Fitting a nanobody to the helices and strands of a DUF600 protein

The site on this target, a DUF600 domain-containing protein from Pseudoalteromonas, mixed nonpolar side chains with polar groups across helices, strands and loops. The chemical problem was to cover the nonpolar surface while compensating any polar group that lost its water. Each structure here was computed rather than measured, as was each judgment of whether a change strengthened, weakened or preserved binding.

Target sequence: MNMYTTIDAIPQQLGQYLYQYIDQAWFEAELILEQTETTYDCWAYYFPMEAPLEQIDISVSDDIAALFKLLYDHGINSQPEQWQRVIFNIKPSGQFSINFEKDNDDDVDA

Starting nanobody: EVQLVESGGGLVQPGGSLRLSCTASGMLSASSDMGWYRQAPGNQRELAATILLVGLPNYADSVKGRFTISRDKNTVYLQMNSLKPEDTAVYYCHLAKPNFLLPDTDYWGQGTQVTVSS

This is the structural model for those sequences.
Amino acid sequence: MNMYTTIDAIPQQLGQYLYQYIDQAWFEAELILEQTETTYDCWAYYFPMEAPLEQIDISVSDDIAALFKLLYDHGINSQPEQWQRVIFNIKPSGQFSINFEKDNDDDVDA
Amino acid sequence: EVQLVESGGGLVQPGGSLRLSCTASGMLSASSDMGWYRQAPGNQRELAATILLVGLPNYADSVKGRFTISRDKNTVYLQMNSLKPEDTAVYYCHLAKPNFLLPDTDYWGQGTQVTVSS
């Protein structure tokens, strides 16, 4: 399976990875990248339909983390802010969203 | 569900400028690719400019350097400078709602006329 390196193709690759990993009924999954002082952390989880308050971890491969990092870097270059994380959210329907966040600000929580 | 409301067209002289705007209702445009297509009489609708979900612009060669696309939340703008008679067309706002399992869903505005004439 070829991995696409263009920015346009990254969300589809991330979504397909999470979707194919999940082996039971679910309603929401997230992949998060958080920039730290010396590196970045990347993790994922989903919410099963039968236990909607429980998070089940999804193992994030190095390749997926690298793709998400690439998307993050292009995102922060396009809208220069002091962003600290990006959240990729998916639904079983194939819908997704990408949201950049920063900690401890007056405007983001409103 | 998504509706696109366009404005900013009109008549200008060659060398003039116009700014088009398009506001998407219903869904956040940050989750979607947005752009502008144009159609001159007797021609097929063609891409003029797009701005991708992560904010990267893409331009047709015929407008590169003269047009600038930008986005503020749900609204996309097309700044058109150094306009030529060849830019005369109906300009359509376009939104592609992406999906990682299915083809994108395309939405179109009603179109706004841009006429470049002395």

Residues were numbered sequentially along each chain, without an antibody scheme. Initially, the binder's CDR2 loop laid Leu52, Leu53, Val54 and Leu56 against target Ile7, Asp8, Leu71, Phe96 and Ile98, while CDR3 covered the region around target Tyr19 and Gly94. Each variant was made from, and compared with, the best design so far, called the template.

1. For S31A + F100V, the predicted effect on binding was unfavorable. In the template, binder Phe100 in CDR3 lay between a target helix (Gln12, Gly15, Tyr19) and strands (Ile90, Gly94, Phe96), while Ser31 in CDR1 only grazed the target. The variant could not be placed reliably. Valine was probably too small to replace the ring, although neither replacement was tested alone.

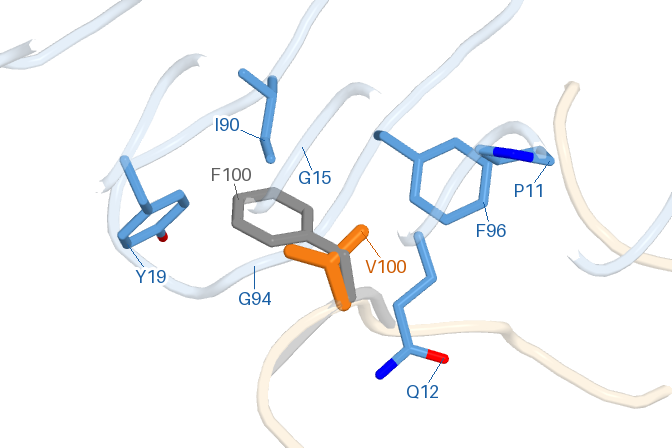
F100V near target Tyr19, Ile90 and Phe96, with the old side chain gray, the new one orange and target residues blue. Each close-up shows one of several predicted models, with close polar atoms joined by dashes; the text follows the consensus of the predictions, so the two can differ.

2. After L52S + N99G + F100V, the binder showed a large loss in predicted affinity. Its Leu52 had rested on target Asp8, and its Asn99 had hydrogen-bonded to the backbone of target Ser93. No dependable pose emerged, plausibly because shrinking these side chains and the Phe100 ring weakened CDR2 and CDR3 together.

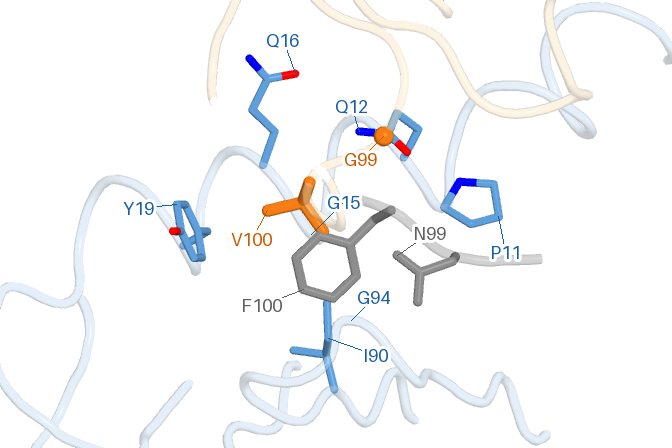
F100V and N99G near target Gln16, Tyr19 and Gly94.

3. With S31Q + L53I + P98H, the binder ended up binding better in the model, and this variant became the template. Binder Gln31 lay against target Phe96 and formed a backbone-to-backbone hydrogen bond with it. Ile53 met target Ile7 and Pro11 instead of Phe96 and Ile98, while His98 kept proline's contact with target Phe96. Pairing with the target strand may have helped, but no replacement could be credited separately.

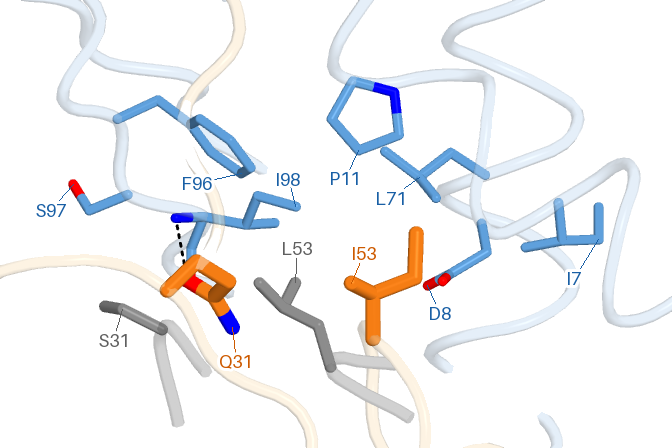
L53I and S31Q near target Ile7, Pro11 and Phe96.

4. Once A30Y + L56F was made, binding was expected to be poorer. Binder Leu56 had touched target Tyr4, Ile7 and His74, whereas phenylalanine lay against Gly75 and Ser78. In CDR1, Tyr30 lost alanine's faint contact with target Gln95 and Phe96. The ring at position 56 may have fitted poorly into leucine's place between the helices.

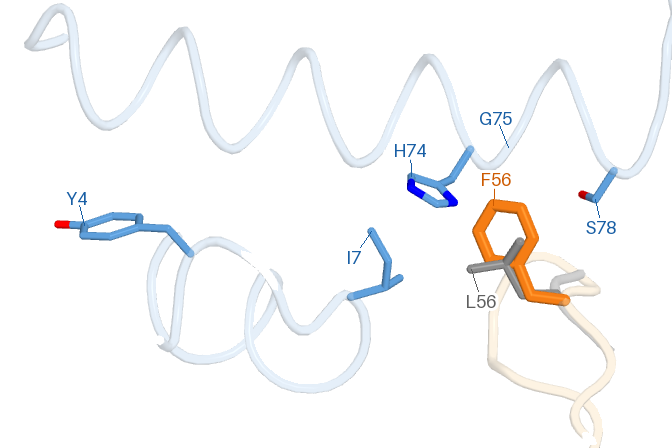
L56F near target Tyr4, Ile7, Gly75 and Ser78.

5. The computed effect of Q31F + I53V + F100L was strongly unfavorable. The variant altered the binder's Gln31 beside target Phe96, shortened Ile53 beside target Ile7 and Pro11, and removed the Phe100 ring. Its placement was uncertain. Leucine preserved nonpolar character but lacked the broad, flat face of phenylalanine, one possible cause among several.

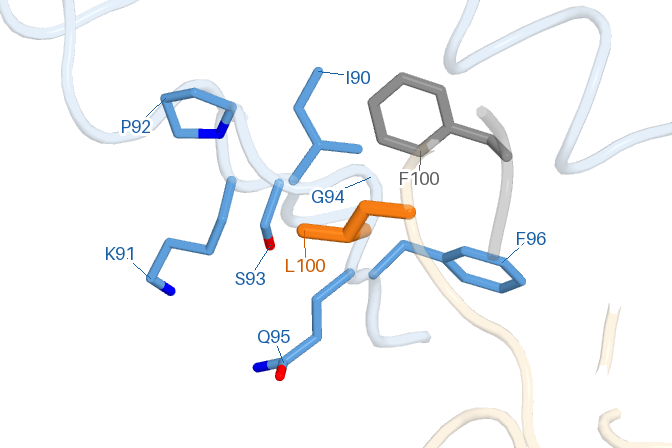
F100L, with the variant laid onto the template's pose, near target Ile90, Gly94 and Phe96.

6. After S32A + V54I, the binder showed a predicted gain in affinity, and both replacements were carried forward. Binder Ile54 touched the same residues as valine had: Leu71, His74, Gly75, Ile98 and the target's own Phe100. Its extra carbon may have filled this largely nonpolar patch more snugly, while position 32 in CDR1 had no lasting contact before or after. Elsewhere, binder Leu52 gained target Ile7, while Gln31 and Ile53 lost their packing against target Phe96 and Pro11, respectively.

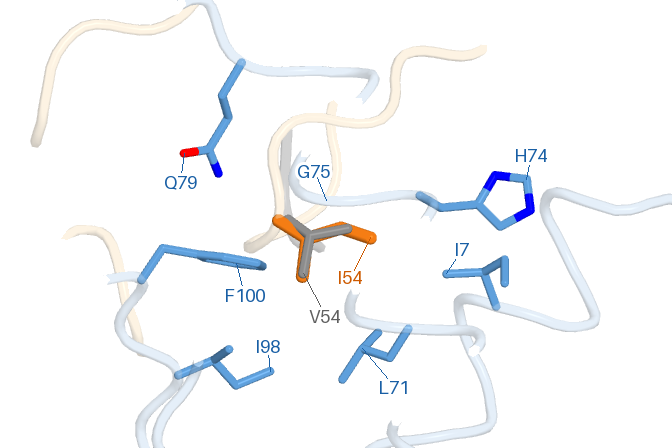
V54I among target Leu71, His74, Ile98 and Phe100.

7. As for D33E + L52Y + L56R, the binder ended up with far worse modelled binding. Its Leu52 and Leu56 had both covered target Tyr4 and Ile7, and its Asp33 had sat near the like-charged target Asp8. The pose changed, and none of the new side chains held a stable contact. A bulky phenol and a charged arginine probably suited this helix less well than the leucines.

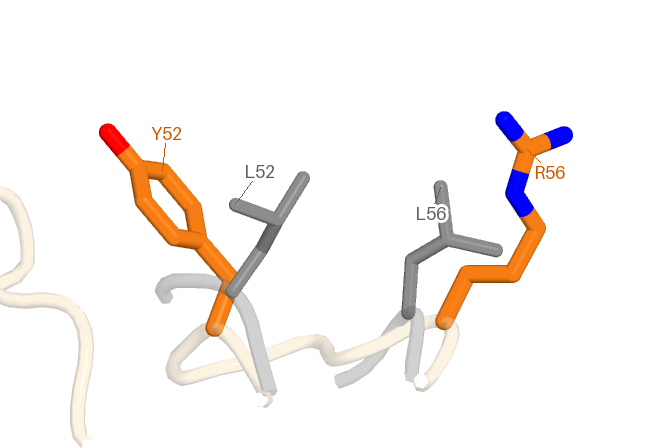
L56R and L52Y, with the old binder laid onto the new pose and no target residue close enough to draw.

8. With A30Y + P57N in place, binding was expected to be much poorer. Binder Ala30 had only brushed target Ser97, Ile98 and Asn99, and Pro57 target Tyr4 and Ser78; their successors were also peripheral. However, binder Leu52 lost target Ile7 and Asp8, and Ile54 exchanged target His74 for Ile7. Proline may have braced CDR2, though the tyrosine could also have contributed.

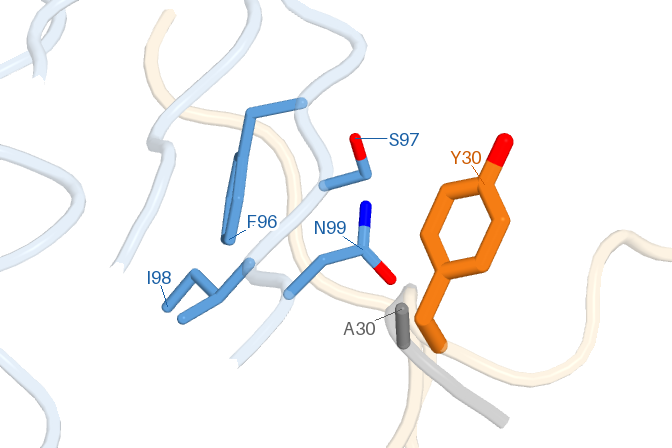
A30Y near target Phe96, Ser97, Ile98 and Asn99.

9. For Q31S + L56I + N58T, the predicted effect was unfavorable. Binder Ser31 gained a hydrogen bond to the backbone of target Phe96. In CDR2, however, Ile56 met target His74 instead of Tyr4 and Ile7, Thr58 lost asparagine's contact with Tyr4, and Leu52 and Ile54 also shed contacts. Looser packing against the helices apparently outweighed the new bond.

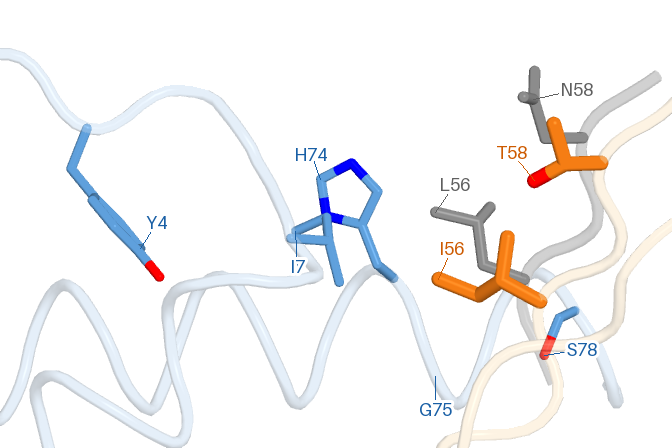
L56I and N58T near target Tyr4, Ile7 and His74.

10. After A30I + T105D, the binder showed a gain in computed affinity and became the new template. Neither Ile30 in CDR1 nor Asp105 in CDR3 touched the target steadily; previously, Ala30 had grazed it and Thr105 had made no lasting contact. Binder Gln31 now lay against target Ser97 and hydrogen-bonded to the backbone of Ile98. The benefit may have been indirect, since contacts at the replaced positions did not explain it.

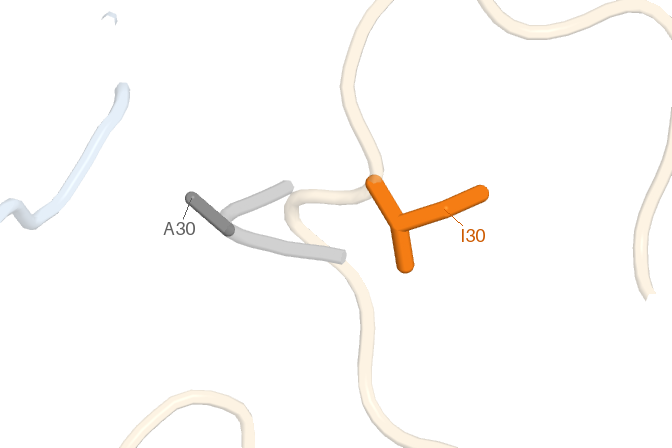
A30I, with the old binder laid onto the new pose and no target residue near enough to draw.

11. With L56N + F100D + L101F, the binder ended up binding far worse in the model and had no reliable pose. Its Leu56 had covered target Tyr4, Ile7 and His74, and its Leu101 target Tyr19 and Gly94. Aspartate at position 100 would have put a charge where the ring had met target Ile90 and Phe96. Dehydrating that carboxylate was probably costly, as was making position 56 polar.

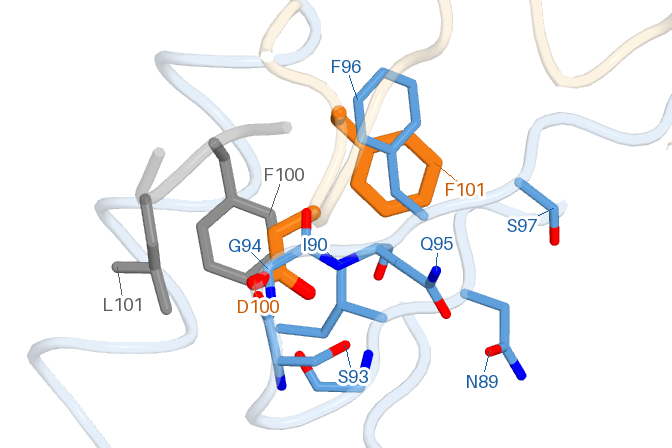
F100D and L101F, with the variant laid onto the template's pose, near target Ile90, Gly94 and Phe96.

12. Once G55K + F100L + L101Y was made, binding was predicted to be much poorer. Binder Gly55 in CDR2 had skimmed target Ser78, while Phe100 and Leu101 had shared target Tyr19 and Gly94. The variant's position was too uncertain to assign contacts. A ring at position 101 evidently did not rescue this combination, and lysine may also have strained a loop that relied on glycine's flexibility.

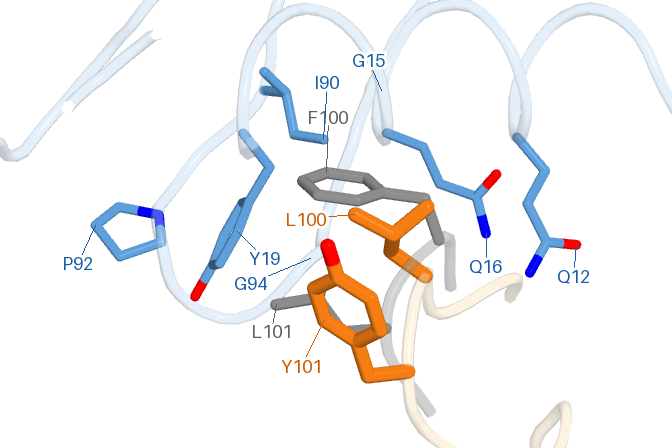
F100L and L101Y near target Gln16, Tyr19 and Ile90.

13. The modelled effect of I54A + N58F was strongly unfavorable. Of the patch that binder Ile54 had covered, alanine reached only target Ile98. Binder Phe58 kept target Tyr4 and added Met3 and His74, but among other shifts Leu52 lost target Asp8 and Leu56 lost target Ile7. New contacts nearby seemingly could not repay the space left at position 54.

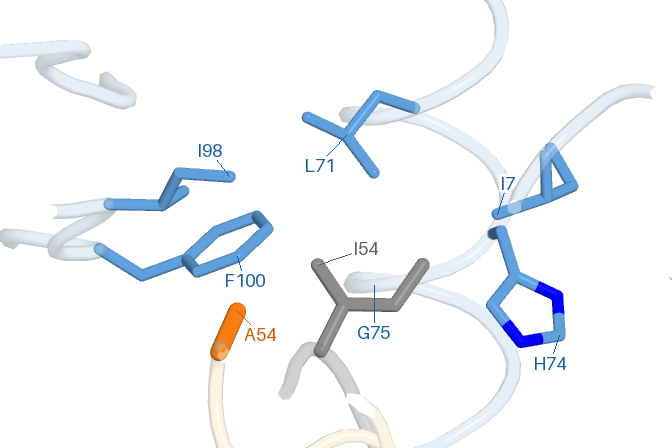
I54A among target Leu71, His74, Ile98 and Phe100.

14. After D33E + L52V + N58Y, the binder showed a large loss in expected affinity. Its Val52 retained target Asp8 but no longer reached Tyr4 or Ile7. Glu33 kept a negative charge near Asp8, and Tyr58 still touched Tyr4. Although binder Gln31 and Ile53 gained contacts, Ile54 lost target Ile98 and Phe100 and its backbone hydrogen bond to Gln79, suggesting that CDR2 sat less securely.

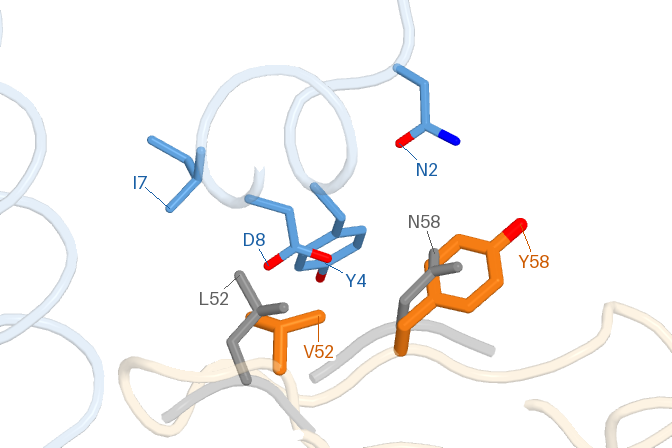
L52V and N58Y near target Tyr4, Ile7 and Asp8.

15. As for G55D + F100R, the binder ended up with far worse predicted binding and no trustworthy placement. Charges replaced both the glycine beside target Ser78 and the ring beside target Tyr19, Ile90 and Phe96. Arginine offered ample bulk, but its strongly hydrated tip was presumably a poor match for those mostly nonpolar neighbours.

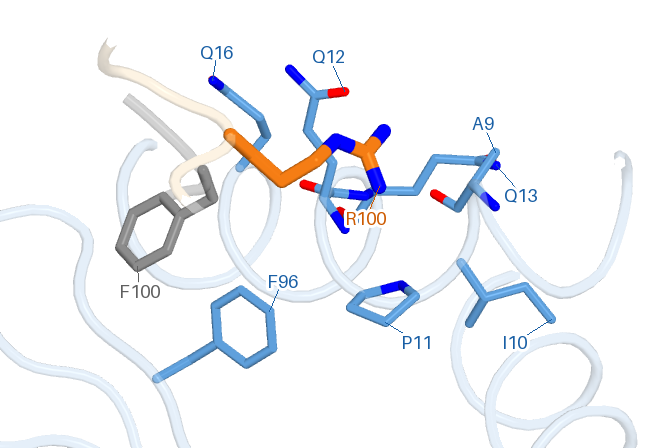
F100R, with the variant laid onto the template's pose, near target Pro11, Gln12, Gln16 and Phe96.

16. With L56I + N99G in place, binding was expected to be much poorer. Binder Asn99 had hydrogen-bonded to the backbone of target Ser93 and Gly94, and Leu56 had lain against target Tyr4, Ile7 and His74. No convincing pose was found. Glycine removed the amide and may have loosened CDR3, while isoleucine's branching close to the backbone may again have disturbed CDR2.

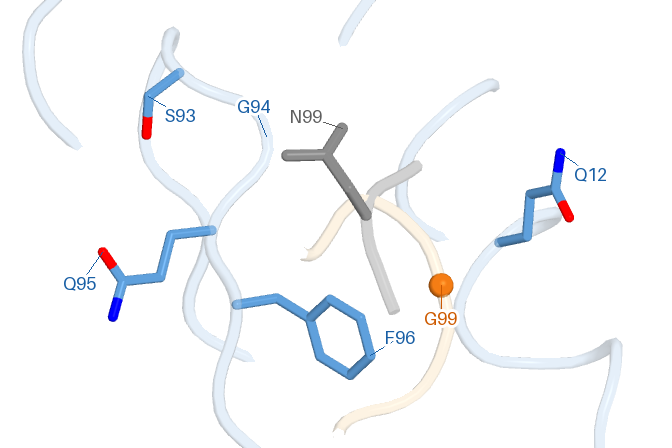
N99G near target Ser93, Gly94 and Gln95.

The best design overall was variant 10, carrying A30I + S31Q + S32A + L53I + V54I + P98H + T105D. It was predicted to bind far better than the starting nanobody, with moderate confidence in the modelled interface.

Final sequence: EVQLVESGGGLVQPGGSLRLSCTASGMLSIQADMGWYRQAPGNQRELAATILIIGLPNYADSVKGRFTISRDKNTVYLQMNSLKPEDTAVYYCHLAKHNFLLPDDDYWGQGTQVTVSS

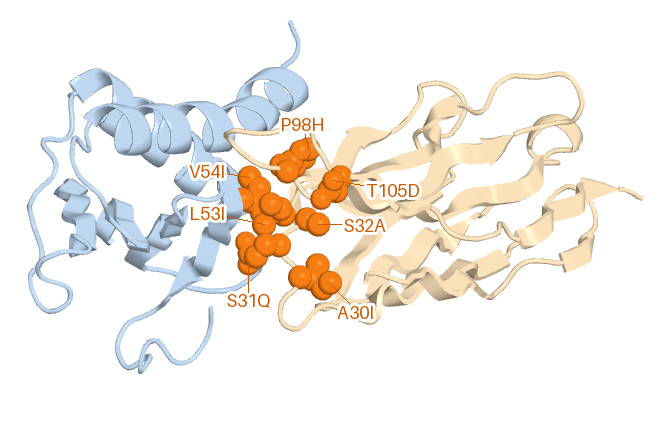
The whole final complex, with the target pale blue, the binder pale orange and side chains that differ from the start as orange spheres.

In CDR3, the predictions favored phenylalanine at binder position 100, its ring between the target's helix and strands and its backbone hydrogen-bonded to target Gln16 and Gly94. It was flanked by the Asn99 amide, which engaged the target backbone, and Leu101, which covered target Tyr19. Every variant with valine, leucine, aspartate or arginine at position 100 fared worse, though always alongside other replacements.

In CDR2, the predictions favored aliphatic side chains of particular shapes: leucines at 52 and 56 over target Tyr4 and Ile7, and isoleucine at 54 against target Leu71, Ile98 and Phe100. Binder Ile53 and His98 added packing against target Phe96, and Gln31 bonded to the same strand. Changes to avoid, as far as combined replacements could show, were shrinking positions 52, 54, 99 or 100, putting charge at 55, 56 or 100, and substituting aromatic rings at 52, 56 or 58.